Antibody substitutions against a 3-hydroxyacyl-ACP dehydratase

The target is a 3-hydroxyacyl-ACP dehydratase, or possibly one domain of it, from an unclassified Lentisphaerota bacterium. The site spans a face of strands, including target Ser25, Ser27, Ala93, Thr95, Arg97 and Val104, and the loops around Asp21 and Ala109.

Target sequence: MSDSFLRNALRQRLRAIAIADDRRSGSLSITFDRAFPGFDGHFAEQSIVPGLCFIQLAVILAEEIRSQPTRLAEIIRLKSLKPIQPEESVNLALTRRNGRWQAVTTTPAGETVCQLLFTVKDA

Starting antibody Fv: VH: EVQLVESGAEVKKPGASVKVSCKASGYTGTNSIITWVRQAPGQGLEWMGWIDPNSGITNYAQRLQGRVTMTTDTSTSTAYMELRSLRSDDTAVYYCARTAVFPFISTKNYKYPWGQGTLVTVSS VL: DIQMTQSPSSLSASVGDRVTITCRASQSIWFLLNWYQQKPGKAPKLLISAADSLQSGVPSRFSGSGSGTDFTLTISSLQPDDFATYYCQQAYDGKYTFGQGTKLEIK

A model of the two together, with the target as the first chain:
């Protein structure tokens, strides 16, 4: 699946986008319904949301905060802590710090799903 | 401006229950939870749990699991914390606080107040 | 549960001193740590979120640092208003446990 196709599929599912007044942080929610195309390509095993989905969500939110076309430049750190299955929701929060972006993805109960430290560039 | 006003002080016997209320005035936040924290005399802060008033999802401290229930009444903008099977070591000031859903998101406005505290005394 | 241990438990200092308070988590909490100030008879006040993000209205003499398990709150030049008890709080696992507190007293 191409980045453009995945990115569009994620954008269509976003909920509750919020950007802080200082435009250095923001949050969003998303539910991964069974029709989410990111579940394609999982063999025989249980479907889970691929880790790259959380990267793309973070870049999308960074684009919203920056109000400029935005692409991933570098992944400095990615840690996946909890798998997410179809019909599950996550919250993602993002903050910019020292020229880098820090993202935390959590369950609705506050359990950490994914930690991401990355940089972006103009698209 | 948001304020949280808690119910008045209470004196209880061991084995009883207490229900502390926390009423918000000027409430506007949809990205916040209500957190309950207690402090025994001369002791530190103890996180008790929180409730998301929009979803009803709760998270409780492990040592209080089974004795505590947190609820909200959206029609009155009031949160409640009920602690059951009281013991003398439950004597404390009980605070409610409005906190951000994501504790590292910017808090550049005054939307995250604490209540004034409710003294609950448990004695025979 | 994640345990938060502060050091020292108390200290005495003079106006103008530089003060450092440390907080250690029992496991990595990344940068998801808050610092609170509490004066006698009052509710706690959030000073710093996310290890180093100063809250609105908090004087710039306060700063925070650290990540992982070891965190530091620094007051660069103590003022009379700074004598209080300080608490760290982890915000990593949805259970927001506090350290035991550090009481800062006037010398």
């Amino acid at each position: 699946m191409s980045d453009s196709f995945l990115r569009n599929a994620l954008r269509q599912r976003l909920r509750a986008i919020a950007i802080a007044d200082d435009r250095r942080s923001g949050s969003l929610s998303i539910t991964f319904d069974r029709a989410f195309p990111g579940f394609d390509g999982h063999f025989a095993e249980q479907s889970i949301v691929p880790g790259l989905c959380f990267i793309q969500l973070a870049v999308i939110l960074a684009e919203e905060i920056r109000s400029q076309p935005t692409r991933l430049a570098e992944i400095i750190r990615l840690k996946s802590l909890k798998p997410i299955q179809p019909e599950e929701s996550v919250n993602l929060a993002l903050t910019r710090r020292n020229g880098r972006w820090q993202a935390v993805t959590t369950t609705p109960a506050g359990e950490t799903v994914c930690q991401l430290l990355f940089t972006v560039k103009d698209a | 401006e948001v304020q949280l006003v808690e119910s008045g002080a209470e004196v209880k016997k061991p084995g009883a229950s207490v229900k502390v209320s926390c009423k918000a005035s000027g409430y506007t936040g949809t990205n916040s939870i209500i957190t309950w924290v207690r402090q025994a005399p001369g002791q530190g802060l103890e996180w008790m749990g929180w409730i998301d008033p929009n979803s009803g999802i709760t998270n409780y401290a492990q040592r209080l699991q089974g004795r505590v229930t947190m609820t909200t009444d959206t029609s009155t903008s009031t949160a409640y914390m009920e602690l059951r099977s009281l013991r003398s070591d439950d004597t404390a000031v009980y605070y409610c606080a409005r906190t951000a859903v994501f504790p590292f998101i910017s808090t550049k406005n005054y939307k995250y107040p604490w209540g004034q505290g409710t003294l609950v005394t448990v004695s025979s | 549960d994640i345990q938060m241990t502060q050091s020292p438990s108390s200290l005495s200092a003079s106006v103008g001193d530089r003060v450092t308070i440390t907080c250690r988590a029992s496991q990595s909490i990344w940068f998801l740590l808050n610092w609170y100030q509490q004066k006698p008879g009052k509710a706690p006040k959030l000073l710093i979120s996310a290890a180093d993000s100063l809250q609105s209205g908090v004087p710039s003499r306060f700063s925070g640092s650290g990540s992982g398990t070891d965190f530091t709150l620094t007051i660069s030049s103590l003022q009379p208003d700074d004598f209080a008890t300080y608490y760290c709080q982890q915000a990593y696992d949805g259970k927001y446990t506090f350290g035991q507190g550090t009481k800062l007293e006037i010398k």

All structures and binding outcomes here come from computation, not measurement. Numbering is sequential along each chain, and antibody residues are marked VH or VL. Each trial modifies the incumbent, the best design so far, and is compared with it.

Q: What do VH I105L and VL Y92S do together?

A: The pair is computed to be favorable and is kept. In CDR-H3, VH Leu105 rests against target Ala93, as isoleucine does. In CDR-L3, VL Ser92 retains the backbone hydrogen bond to target Thr112 but gives up tyrosine's bond to target Gln115. These contacts do not explain the gain, and neither substitution can be credited alone.

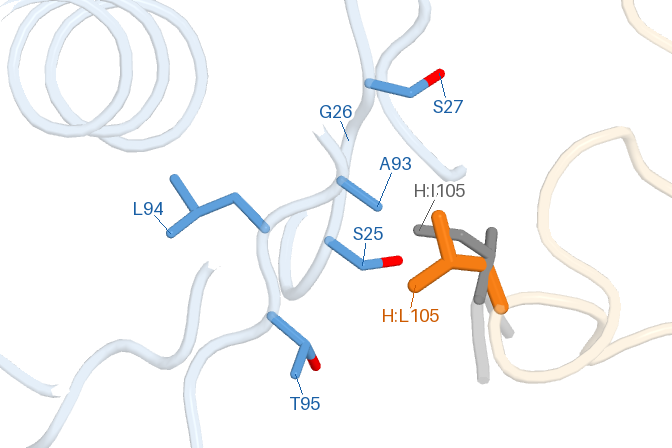
VH I105L near target Ser27 and Ala93, with the old side chain gray, the new one orange and target residues blue. Here and below, any dashes link polar atoms that lie close in one sampled model; some don't hold up in repeat predictions, and the text doesn't count them.

Q: How does VL S53R fare with VL S92Y?

A: This variant is a poorer predicted binder and is dropped. In CDR-L2, VL Ser53 only grazes target Arg97, whereas arginine hydrogen-bonds to target Thr95 and the Arg96 backbone while lying against the like-charged target Arg24. VL Tyr92 regains target Gln115, but VL Gly94 loses its backbone bond to target Gly110 and VL Leu32 leaves target Val104. Either substitution could be responsible.

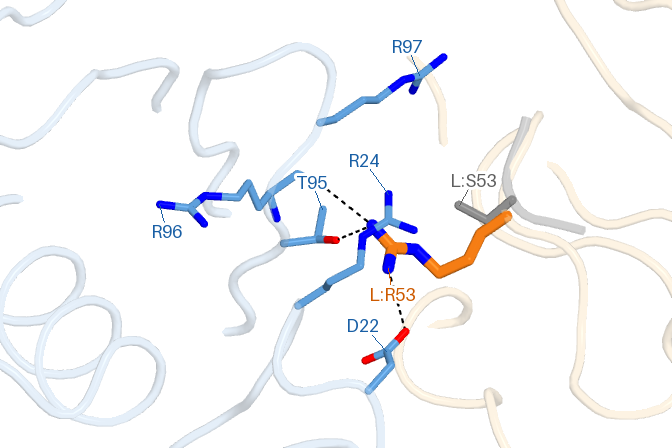
VL S53R near target Arg24, Thr95 and Arg96.

Q: What follows from VL F31M?

A: It is computed to be strongly unfavorable, so the incumbent stays. VL Phe31, in CDR-L1, lies across target Thr95, Gln102 and Val104. With methionine, no reliable binding pose emerges. A flexible chain probably cannot cover this strand surface as the flat ring does.

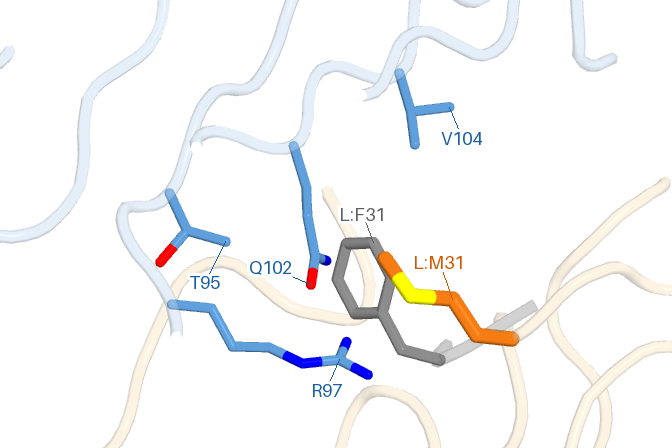
VL F31M near target Thr95, Gln102 and Val104.

Q: What about VL A51V with VL S53R?

A: The result is a better predicted binder and becomes the incumbent. VL Ala51 has no steady contact, and valine just brushes target Arg97. VL Arg53 hydrogen-bonds to target Ser25, Thr95 and the Arg96 backbone, despite the nearby positive charges of target Arg24 and Arg97. Arginine is therefore acceptable here, which hints that restoring VL Tyr92 causes the earlier setback, though VL Val51 may also make the difference.

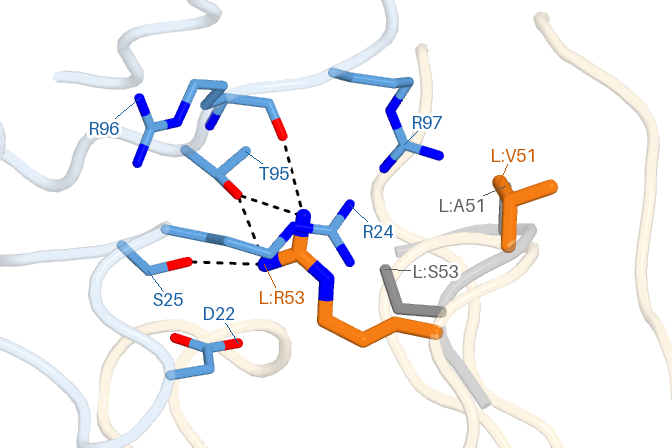
VL S53R and A51V near target Arg24, Ser25, Thr95 and Arg97.

Q: What is the effect of VH W50L?

A: It gives a far poorer predicted binder and is discarded. Leucine still meets target Ala109, as tryptophan does from this CDR-H2 position, and VH Asp52 gains contact with target Pro108. However, VH Asn59 loses its hydrogen bond to the target Ala109 backbone. The broad indole may hold that loop where the bond can form.

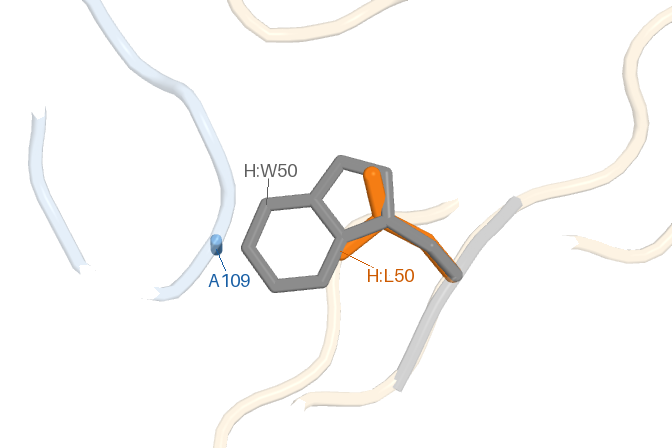
VH W50L near target Ala109, with the old binder laid onto the new pose.

Q: How does VH K108R compare?

A: It is computed to be roughly neutral and is not adopted. VH Lys108, in CDR-H3, forms a salt bridge with target Asp21, while arginine hardly reaches that residue. The bridge therefore seems to contribute little.

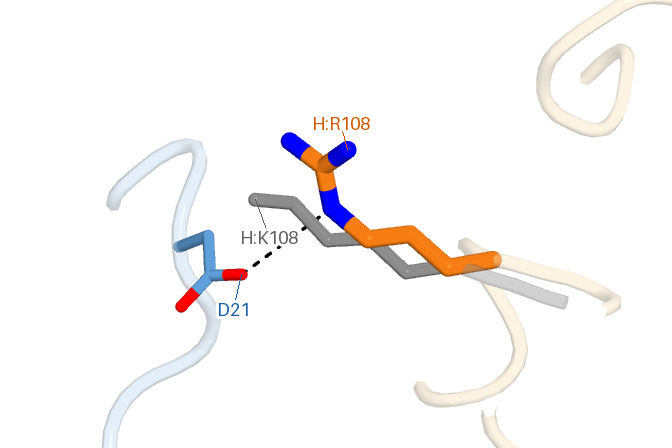
VH K108R near target Asp21.

Q: What happens with VL F31Y and VL A50M?

A: Together they are computed to be highly unfavorable, and neither is kept. In the incumbent, VL Phe31 covers target Thr95, Gln102 and Val104, and the VL Ala50 backbone hydrogen-bonds to target Arg97. The variant has no dependable pose. The added hydroxyl or the longer methionine might crowd the strands, but their effects cannot be separated.

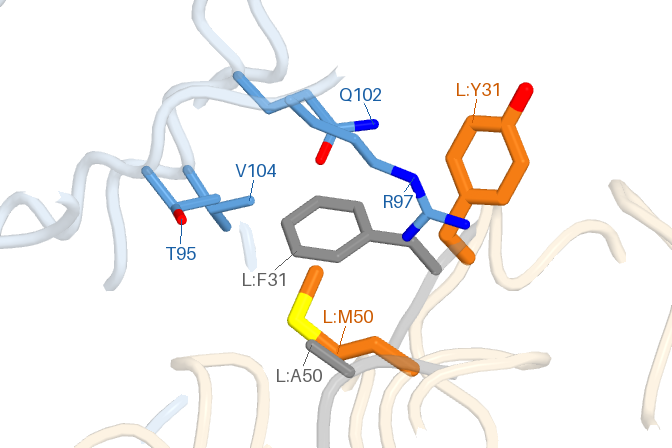
VL F31Y and A50M near target Thr95, Arg97, Gln102 and Val104.

Q: What does VL D93N do?

A: It yields a better predicted binder and is carried forward. VL Asp93, in CDR-L3, only skims target Gly110. Asparagine hydrogen-bonds to the target Thr112 backbone, while VL Ser92 loses its bond to that residue. CDR-H3 contacts shift too: VH Phe104 gains a backbone bond to target Ser25, VH Leu105 meets target Ser27, and VH Phe102 leaves target Asn91 and Leu92. A neutral amide, able to donate hydrogen bonds, plausibly suits a loop containing target Glu111 better than an acid does.

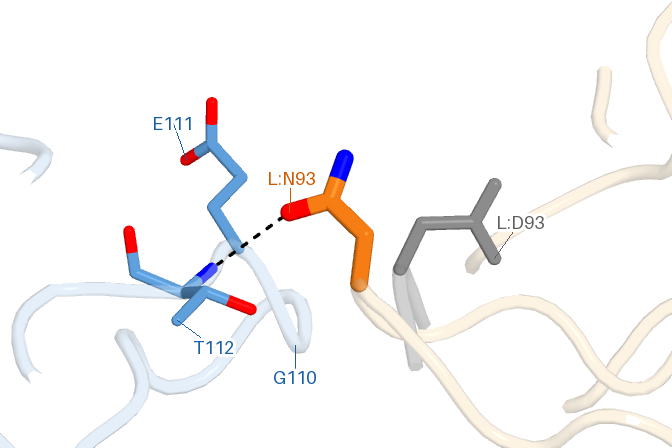
VL D93N near target Gly110, Glu111 and Thr112.

Q: How do VL W30T and VL F31H fare?

A: They make a much poorer predicted binder and are rejected. VL Trp30 spreads over target Gln102, Val104, Gln115 and Leu116, beside VL Phe31. With threonine and histidine, the antibody cannot be placed reliably. Shrinking both side chains and making them more polar probably removes too much hydrophobic cover, although the cost of losing tryptophan alone is unknown.

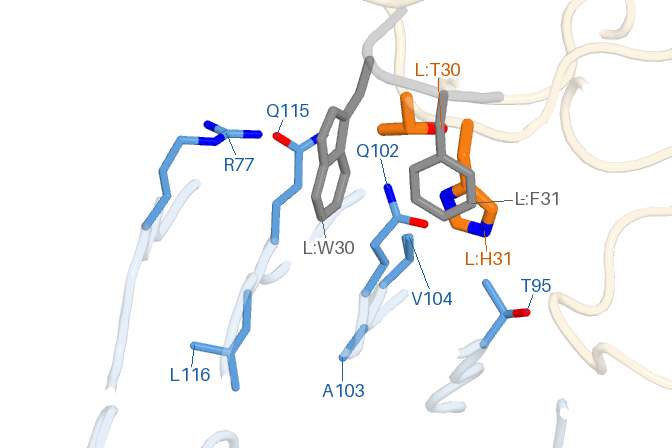
VL W30T and F31H near target Gln102, Val104, Gln115 and Leu116, with the variant laid onto the earlier pose.

Q: What comes of VH I57S?

A: The computed effect is strongly unfavorable, and the incumbent remains. VH Ile57, in CDR-H2, sits against target Pro108 and Ala109, but serine reaches only Pro108. The hydrogen bonds from VH Phe104 and VL Asn93 also vanish, though some earlier contacts return. This nonpolar turn appears to need a substantial hydrophobic partner.

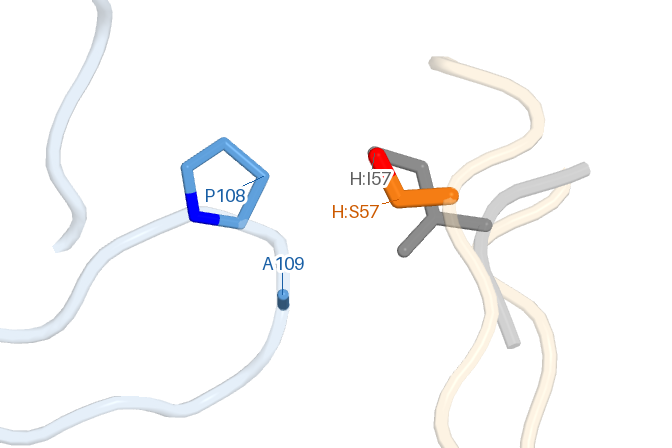
VH I57S near target Pro108 and Ala109.

Q: What about VL F31G with VL D52E?

A: The combination is a far poorer predicted binder and is set aside. Glycine removes the ring covering target Thr95, Gln102 and Val104, while glutamate lengthens the CDR-L2 acid that forms a salt bridge with target Arg97. No trustworthy pose results. Given the methionine result at VL 31, losing the ring could be enough, so glutamate cannot be judged.

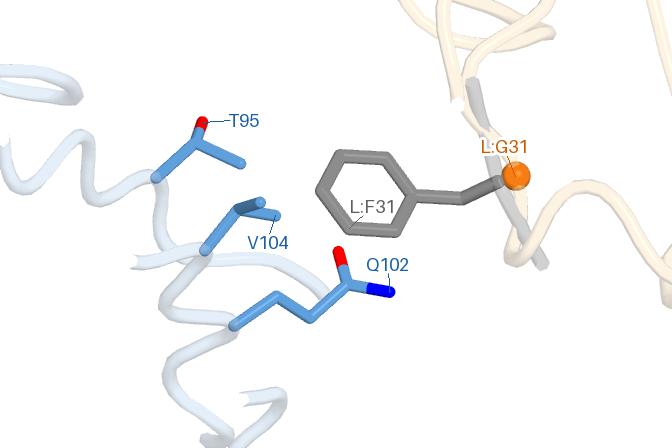
VL F31G near target Thr95, Gln102 and Val104, with the variant laid onto the earlier pose.

Q: What do VH I57G and VH F104L do?

A: They are computed to be very unfavorable and are not retained. VH Gly57 has no steady contact with target Pro108 or Ala109, and VH Asn59 loses its bond to that loop. In CDR-H3, VH Leu104 keeps phenylalanine's contacts with target Ser25, Ala93 and Thr95 and adds Leu94, but lacks the backbone bond to Ser25. The serine result makes VH 57 a likely culprit, without clearing the leucine.

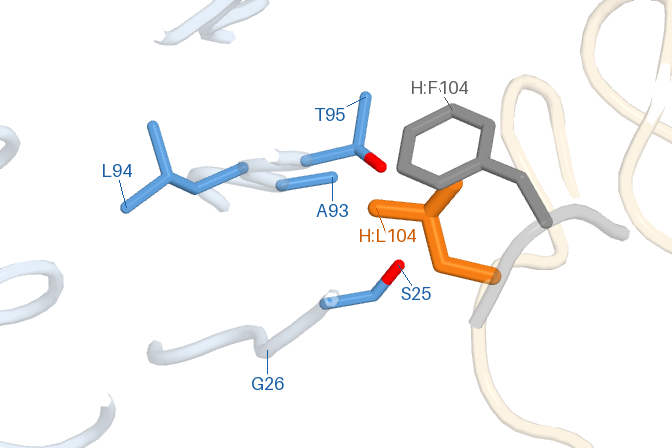
VH F104L near target Ser25, Ala93, Leu94 and Thr95.

Q: How does VH K108R fare alongside VL L32Y?

A: This is a much poorer predicted binder, so the incumbent stands. The incumbent's VH Lys108 pairs with target Asp21, and its VL Leu32, in CDR-L1, touches target Val104. The variant has no convincing pose. Since VH K108R alone is about neutral in an earlier design, suspicion falls on tyrosine, which may be too bulky here.

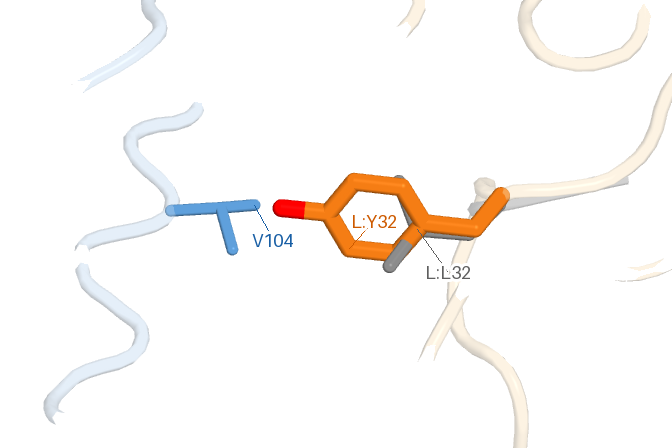
VL L32Y near target Val104, with the variant laid onto the earlier pose.

Q: What follows from VH I57P with VL L32D?

A: The pair is computed to be markedly unfavorable and is dropped. It replaces the isoleucine against target Pro108 and Ala109 and the leucine against target Val104, and no reliable pose is found. Proline could distort CDR-H2, and aspartate would put a charge against a nonpolar side chain. Either might suffice.

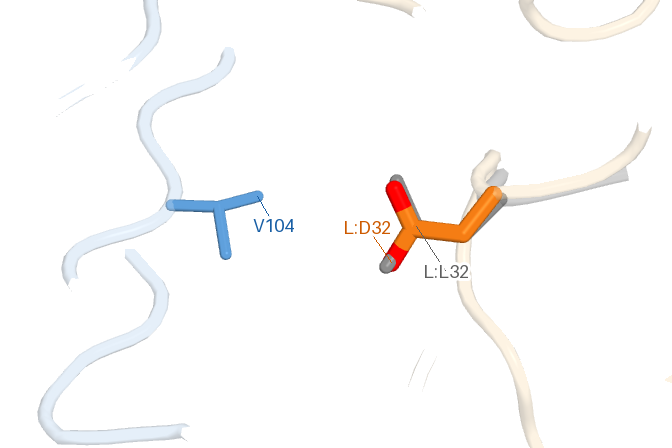
VL L32D near target Val104, with the variant laid onto the earlier pose.

The best design carries VH I105L and VL A51V, S53R, Y92S and D93N. It is a far better predicted binder than the start, with a confidently modelled interface.

Final sequence: VH: EVQLVESGAEVKKPGASVKVSCKASGYTGTNSIITWVRQAPGQGLEWMGWIDPNSGITNYAQRLQGRVTMTTDTSTSTAYMELRSLRSDDTAVYYCARTAVFPFLSTKNYKYPWGQGTLVTVSS VL: DIQMTQSPSSLSASVGDRVTITCRASQSIWFLLNWYQQKPGKAPKLLISAVDRLQSGVPSRFSGSGSGTDFTLTISSLQPDDFATYYCQQASNGKYTFGQGTKLEIK

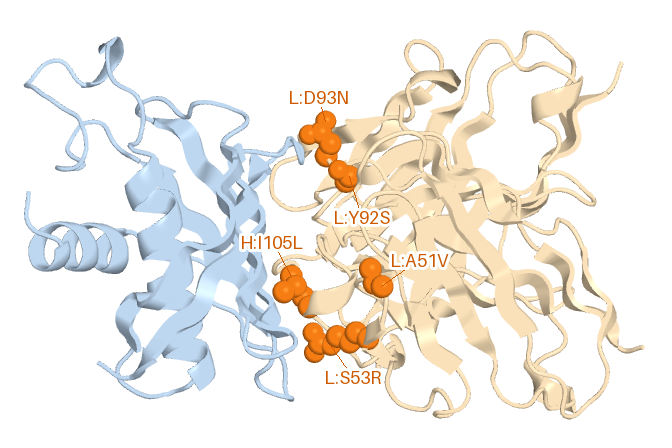
The final complex, with the target pale blue, the antibody pale orange and side chains that differ from the start as orange spheres.

For this target, the predictions favor hydrophobic cover in two places. Around target Val104, they favor phenylalanine at VL 31, flanked by VL Trp30 and Leu32, although those neighbors are changed only in pairs. At target Pro108 and Ala109, they favor the large nonpolar VH Trp50 and Ile57, with VH Asn59 bonding to the loop's backbone. VH Phe102, Phe104 and Leu105 add modelled cover around target Ala93.

At the edges, the predictions prefer a neutral amide to an acid at VL 93. The best model also pairs VL Asp52 with target Arg97 and VL Arg53 with target Asp22, while VH 108 accepts lysine or arginine. The predictions argue against replacing the VL 31 ring, shrinking VH 50 or 57, and, less certainly, placing bulk or charge at VL 32.